# Mutating a minibinder against a PQQ-like domain protein

The target was a PQQ-like domain protein from Leptospira.

Target sequence: MVIHRYDSEGKQLWKKKLGSPNVEDMAISILKLSDGNLLLSGGISGPSSQAVWLLKFSPKGETIWETKQRLGGHNFMGPIIESPDQGFFGVLSDGEGPMIVVKFDSNGRKIWEKKHSQRLYMANKILKNDKGYVILSYTKKKPAQYIDALLIQMDWDGNVSKEALRKNFP

Starting binder sequence: MTEEELFEYVRKSYELSELAKKSGGNFVVVADDKGSIWVVAKPPDNFDSLDEETKKKVFDFAAKGYTNVYYSP

Structure prediction before any mutation:
């Protein structure tokens, strides 16, 4: 895969090839970090299972660290956000199974995971507020011209405290 | 952010994801706080092959603070 960096006017500043020739890699989301670096989240195909892939890199495209961690099932790391403790919080969803949330330390290593009963088609984004994390997601039913949008409020420990559903969302 | 603003984010993020999907569905985008726009694409030519109007829409979404998430179909 390739990282492209553009200026604010859309002019390409540089590009850099990522990954190994012998590894299937996939980027699911990209996050700007508070320290000015970037975090790529996604998956890498392993011999017997997929691994969650986190790659931290500098604005110059230099790798700072990367982790490959086997999590149960065929989930990819979806959206991810910085936690207040300099770690990370992410959502694993394949659109078929239950939502799983994962807490990582500042080096991108899993601390814990929690399985929830919600089933997401796509988690779009994670935001923070004074109460914890807000997961922005939608579901798409077949055959559907519409999406259902689901907002999930969690505390800092990944427990659901509130949700809001809007059916047939334009 | 209000609940209405959060739902609007969902709508805009969905639009950006659908735009990426039409291009072969293999790029993710984010803007940083210095105005740079970052695109990660696979295959490497996936984003470069887009017409200039489509690229401009993607950059405009990113500049407004929207991002997309890629899921394989």
């Amino acid at each position: 895969m390739v990282i492209h960096r553009y200026d604010s006017e859309g002019k390409q500043l540089w590009k850099k090839k990522l990954g190994s020739p012998n590894v299937e890699d996939m980027a699911i989301s990209i996050l700007k970090l508070s320290d000015g670096n970037l975090l790529l989240s996604g998956g890498i195909s392993g011999p017997s299972s997929q691994a969650v892939w986190l790659l931290k890199f500098s604005p110059k495209g230099e790798t700072i660290w990367e982790t490959k961690q086997r999590l149960g099932g065929h989930n990819f790391m979806g959206p991810i956000i910085e936690s207040p403790d300099q770690g990370f919080f992410g959502v694993l969803s394949d659109g078929e199974g239950p939502m799983i949330v994962v807490k990582f330390d500042s080096n991108g290593r899993k601390i814990w995971e929690k399985k929830h009963s919600q089933r997401l088609y796509m988690a779009n984004k994670i935001l923070k507020n004074d109460k914890g994390y807000v997961i922005l997601s939608y579901t798409k039913k077949k055959p559907a011209q519409y999406i259902d949008a689901l907002l999930i409020q969690m505390d800092w420990d990944g427990n659901v405290s509130k949700e809001a559903l809007r059916k047939n969302f334009p | 952010m209000t609940e209405e603003e959060l739902f609007e984010y969902v709508r805009k993020s969905y639009e950006l994801s659908e735009l990426a999907k039409k291009s072969g569905g293999n790029f993710v985008v984010v803007a940083d706080d210095k105005g740079s726009i970052w695109v990660v694409a696979k295959p490497p030519d996936n984003f470069d092959s887009l017409d200039e109007e489509t690229k401009k829409k993607v950059f405009d979404f990113a500049a407004k603070g929207y991002t997309n998430v890629y899921y394989s179909p």

Every structure and binding outcome described here was computed, not measured.

## Step 1: S36D

S36D left computed binding essentially unchanged. In the binder's second strand, Ser36 had hydrogen-bonded to target Arg5, and aspartate formed a salt bridge instead. However, binder Gly35 lost its backbone hydrogen bond to target Ser8, possibly offsetting the charge pairing. The starting design remained the incumbent.

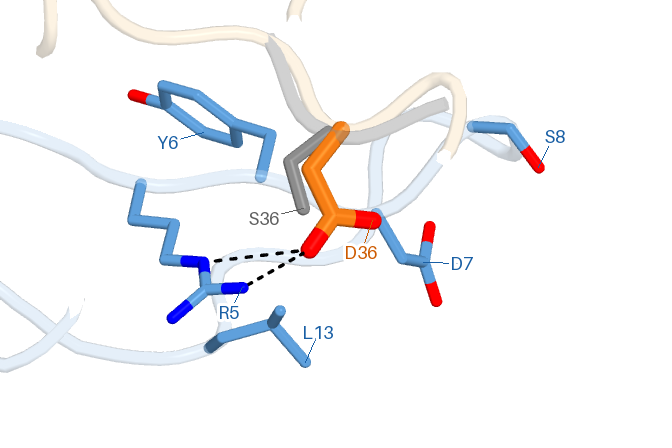
S36D beside target Arg5 and Tyr6, with the old side chain gray, the new one orange and target residues blue. Throughout, dashed lines are the polar contacts of just the one model drawn; the discussion ignores those that don't recur across predictions.

## Step 2: V30S and D48E

Together, V30S and D48E made no real difference to the prediction, and neither was kept. In the binder's first strand, serine largely gave up valine's nonpolar contact with target Ile30. At loop position 48, the longer glutamate preserved the salt bridge to target Lys15 and also reached His4. A loss and a gain may have cancelled.

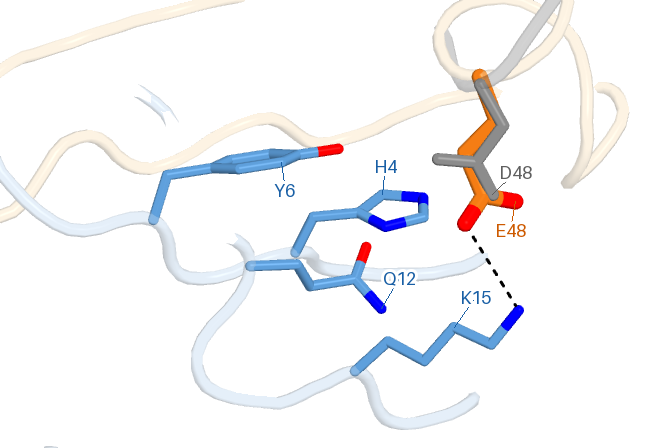
D48E with target His4, Tyr6, Gln12 and Lys15.

## Step 3: F7V, D32L, V69D and Y71R

With F7V, D32L, V69D and Y71R, computed binding went down, so the incumbent stayed. Phe7, in the binder's first helix, had covered target Ala149, Leu151, Ala164, Arg166 and Phe169; the smaller valine only grazed Arg166. Binder Leu32 lost touch with target Lys32. In the binder's final loop, Asp69 traded packing against target Ile28, Pro79 and Asn124 for a hydrogen bond to Ser29, while Arg71 bonded to the backbone of target Ser93. Lost nonpolar contact plausibly outweighed these polar additions.

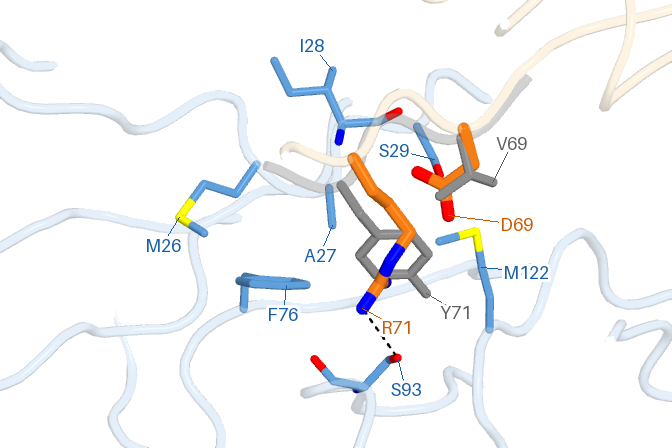
Y71R and V69D near target Ile28, Ser29, Ser93 and Met122.

## Step 4: L6K

L6K improved the modelled interface and became the incumbent. In the first helix, lysine retained leucine's contacts with target Leu136 and Leu151 and added Leu127 and Val134. No salt bridge appeared, so its long hydrocarbon stem probably did the work, lying across the nonpolar patch while its charged tip could stay in water. Elsewhere, binder Asp45 gained a hydrogen bond to target His4.

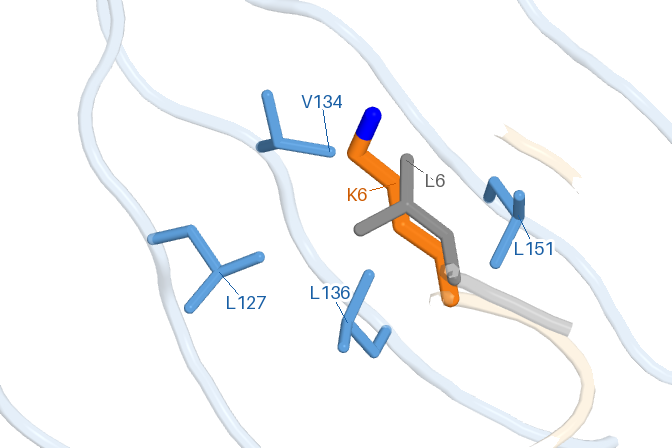
L6K against target Leu127, Val134, Leu136 and Leu151.

## Step 5: S13M, W38Y, N68L and S72G

The combination of S13M, W38Y, N68L and S72G came out far behind in the prediction and was dropped. Trp38, in the binder's second strand, had filled a largely hydrophobic site; the smaller tyrosine hydrogen-bonded to target Arg5 but no longer reached Ile3 or Phe57. Binder Met13 lacked serine's hydrogen bond to target Asn124, while loop positions 68 and 72 lost only faint contacts. Shrinking the tryptophan was a likely cause, though it was not tested alone.

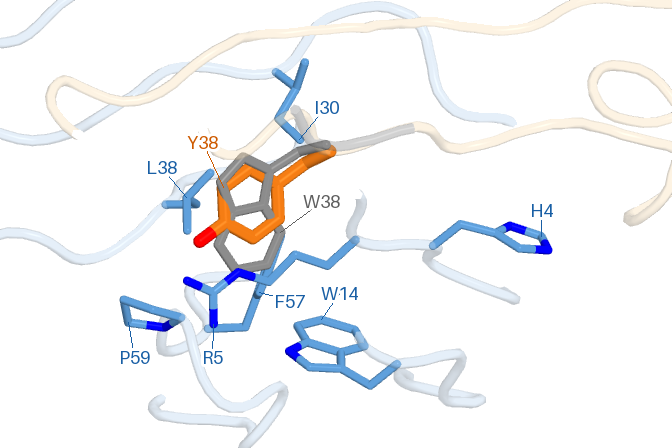
W38Y among target Arg5, Trp14, Leu38, Phe57 and Pro59.

## Step 6: Y9I, S13N, S36D and A41T

Computed binding went up with Y9I, S13N, S36D and A41T, and all were carried forward. In the binder's first helix, Ile9 kept tyrosine's contact with target Leu136, and Asn13 hydrogen-bonded to the backbone of target Asn124. In the second strand, Asp36 again paired with target Arg5, while Thr41 preserved the backbone bond to target Val2. Threonine's branched side chain suits a strand and may have steadied it. The gain could not be assigned to any one mutation.

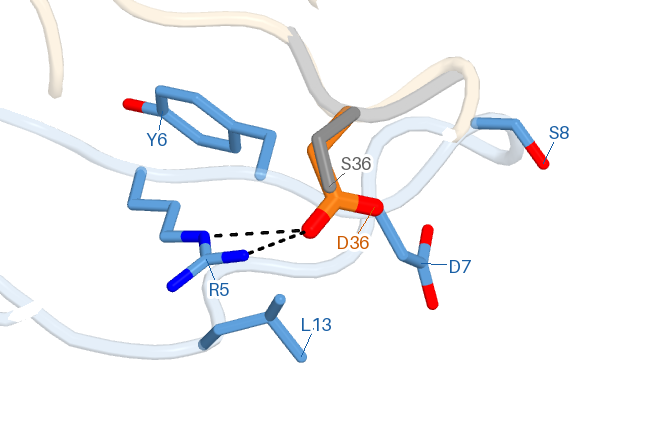
S36D near target Arg5, Tyr6 and Ser8.

## Step 7: N13S and A31S

N13S with A31S was expected to reduce affinity, and the pair was discarded. Binder Ser13 still touched target Asn124 but lost the hydrogen bond to its backbone, perhaps for lack of reach. Position 31, in the first strand, merely brushed target Lys32 before and after. The contacts therefore pointed to position 13, although an effect of Ser31 on the binder's fold remained possible.

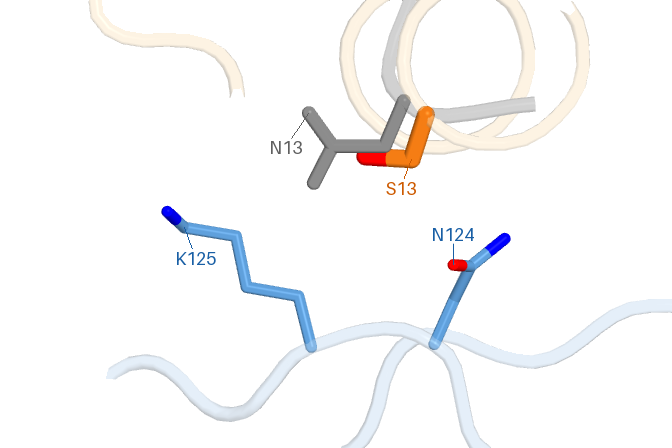
N13S beside target Asn124 and Lys125.

## Step 8: Y71F

The modelled interface held level with Y71F, and the incumbent kept its tyrosine. Without the hydroxyl, this binder loop residue still lay against target Met122 but lost contact with Phe76 and Asp94. Neither the hydroxyl nor those outlying contacts appeared to contribute much.

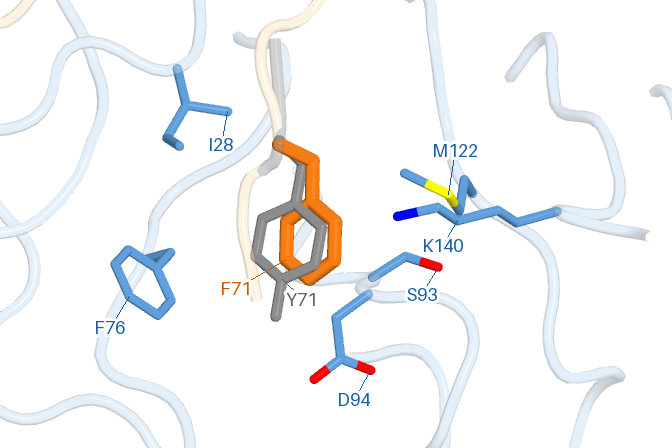
Y71F with target Phe76, Asp94 and Met122.

## Step 9: D45A and N68Q

The modelled interface deteriorated sharply under D45A and N68Q, and both were rejected. Binder Asp45, in the loop after the second strand, had touched target Val2 and hydrogen-bonded to His4; alanine did neither. Binder Gln68, like asparagine, only skimmed the target, but nearby Val69 lost target Pro79, and Tyr70 lost its backbone bond to target Ile28. Disturbance of either loop could have explained the fall.

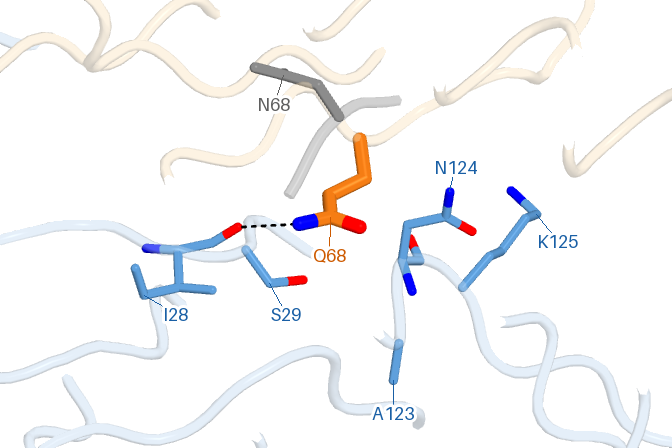
N68Q near target Ile28, Ser29 and Lys125.

## Step 10: D48E and D51S

D48E and D51S came out ahead in the prediction, giving a new incumbent. Binder Glu48 kept the salt bridge to target Lys15, lay against His4 and hydrogen-bonded to Gln12 in place of Tyr6. Loop position 51 stayed clear of the target in both forms. Glutamate's extra reach was the visible gain, but D48E had only tied when paired with V30S, and removing the charge at 51 may also have helped.

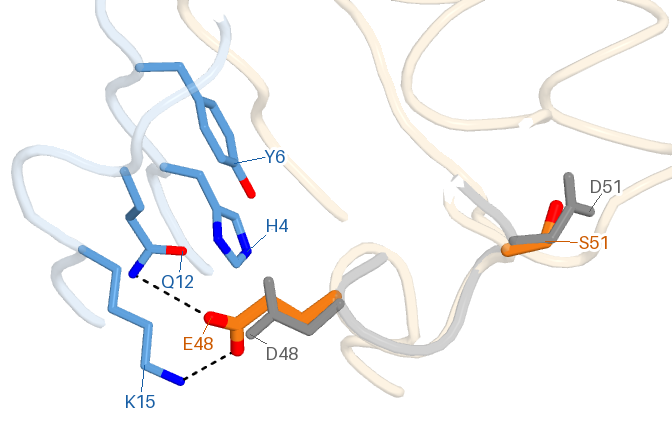
D48E and D51S, with target His4, Gln12 and Lys15.

## Step 11: D36W, V40L, P43F and Y71Q

Introducing D36W, V40L, P43F and Y71Q sent computed binding down, and none was retained. Binder Trp36 rested on target Arg5 and Leu13 but could form no salt bridge. Farther along the strand, Leu40 exchanged target Met1 for Ala27 and Ile30. Binder Phe43 found no lasting partner, and Gln71 moved its hydrogen bond from the backbone of target Ala123 to Tyr138. Binder Asp45 also lost its bond to target His4, so added bulk may have cost useful polar pairings.

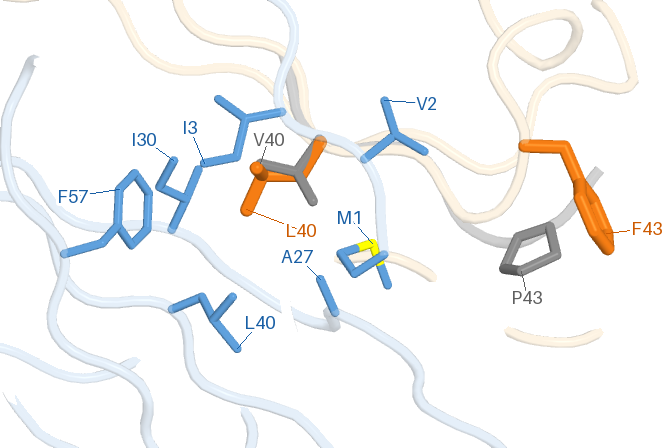
V40L and P43F near target Met1, Ile3, Ala27 and Ile30.

## Step 12: D32Y, P43N, E48Y and V69I

D32Y, P43N, E48Y and V69I were together expected to reduce affinity greatly, leaving the incumbent in place. Binder Tyr32 gained hydrogen bonds to the target backbone at Ile30 and Lys32, while Asn43 made no lasting contact. Binder Tyr48 replaced the salt bridge to target Lys15 with hydrogen bonds, and Ile69 lost target Ile28 and Gly78. The missing charge or a poorer loop fit may have mattered, but the contacts did not explain so large a drop.

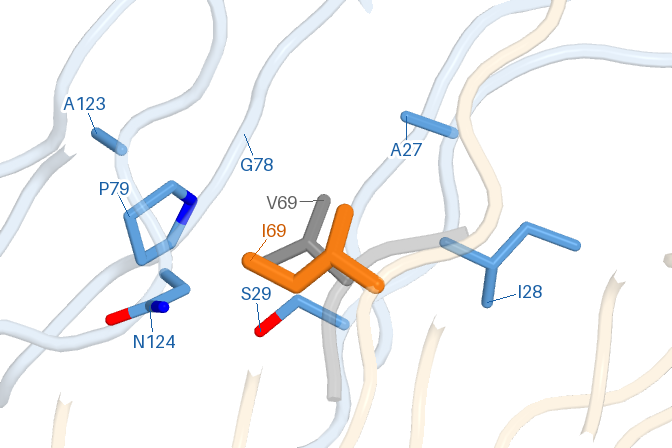
V69I among target Ile28, Gly78, Pro79 and Asn124.

## Step 13: D36N

On its own, D36N lowered computed binding and was set aside. Asparagine is nearly the same shape as aspartate but neutral, and the salt bridge to target Arg5 became a hydrogen bond. Binder Gly35 regained its backbone bond to target Ser8 without making up the difference, suggesting that the charge mattered in this incumbent.

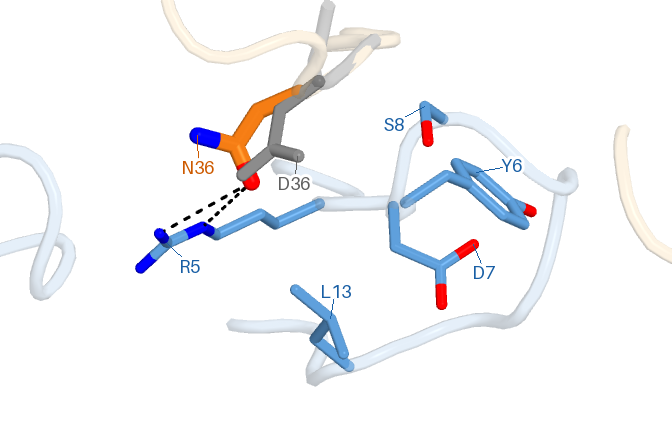
D36N next to target Arg5 and Ser8.

## Step 14: D36Q

D36Q fell behind the incumbent in the prediction, so aspartate stayed. The longer neutral amide also offered target Arg5 only a hydrogen bond. Extra reach apparently could not replace charge here. Since serine had matched aspartate in the starting design, however, the value of the salt bridge may have depended on the surrounding sequence.

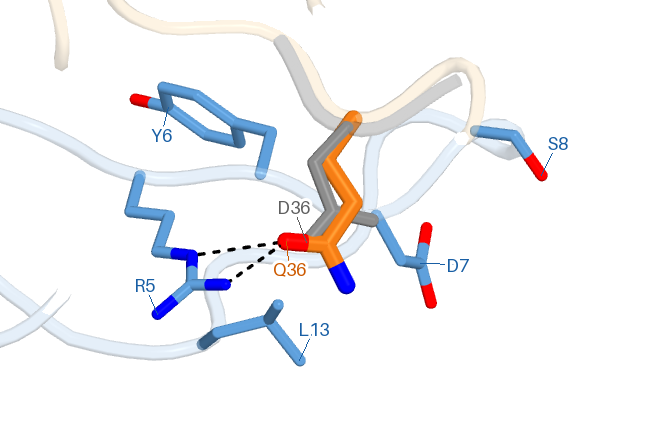
D36Q beside target Arg5 and Tyr6.

## Step 15: M1Q, I9A, N13Q and S72D

M1Q, I9A, N13Q and S72D left expected affinity about where it was and were not adopted. Binder Gln1 and Ala9 only grazed target Leu127 and Leu136, respectively, and Asp72 lost target Met26. Binder Gln13 still hydrogen-bonded to target Asn124, though no longer to its backbone, and reached Lys125. The lost contacts may have been dispensable, or offset by new ones.

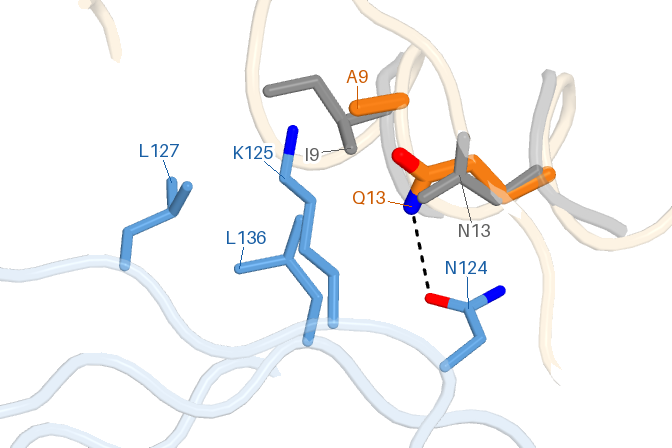
N13Q and I9A near target Asn124, Lys125 and Leu136.

## The final design

The best design was the incumbent from step 10, carrying L6K, Y9I, S13N, S36D, A41T, D48E and D51S. It came out far ahead of the start, with a confidently predicted interface.

Final binder sequence: MTEEEKFEIVRKNYELSELAKKSGGNFVVVADDKGDIWVVTKPPDNFESLSEETKKKVFDFAAKGYTNVYYSP

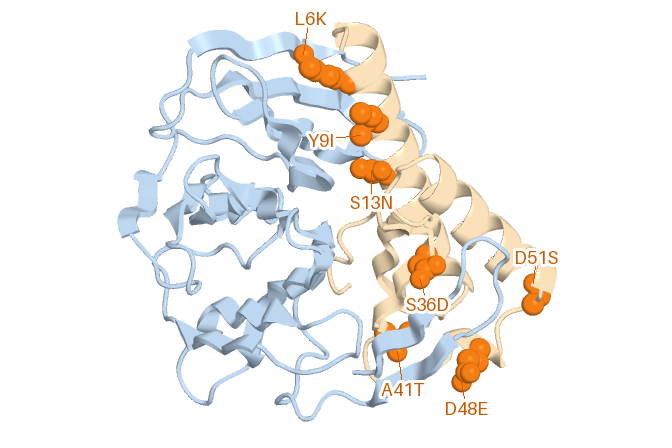
The whole final complex, with the target pale blue, the binder pale orange and side chains that differ from the start as orange spheres.

## What the target wants from a binder

The predictions favored a binder strand whose backbone, at positions 37, 39 and 41, paired with target Tyr6, His4 and Val2, with tryptophan at 38 filling the neighboring hydrophobic site. On the first helix, they favored lysine's long stem at 6 and an aromatic ring at 7, covering the target's nonpolar surface around Leu136 and Leu151, plus an amide at 13 for target Asn124.

Acidic binder residues suited the polar rim: Asp36 for target Arg5, Asp45 for His4 and Glu48 for Lys15. In the final loop, the preferred designs kept valine at 69, and either tyrosine or phenylalanine served at 71.

The clearest thing to avoid was a neutral amide replacing Asp36. The predictions also disfavored shrinking binder Phe7 or Trp38, replacing Val69, or removing the acids at 45 and 48, although those warnings came only from combined mutations.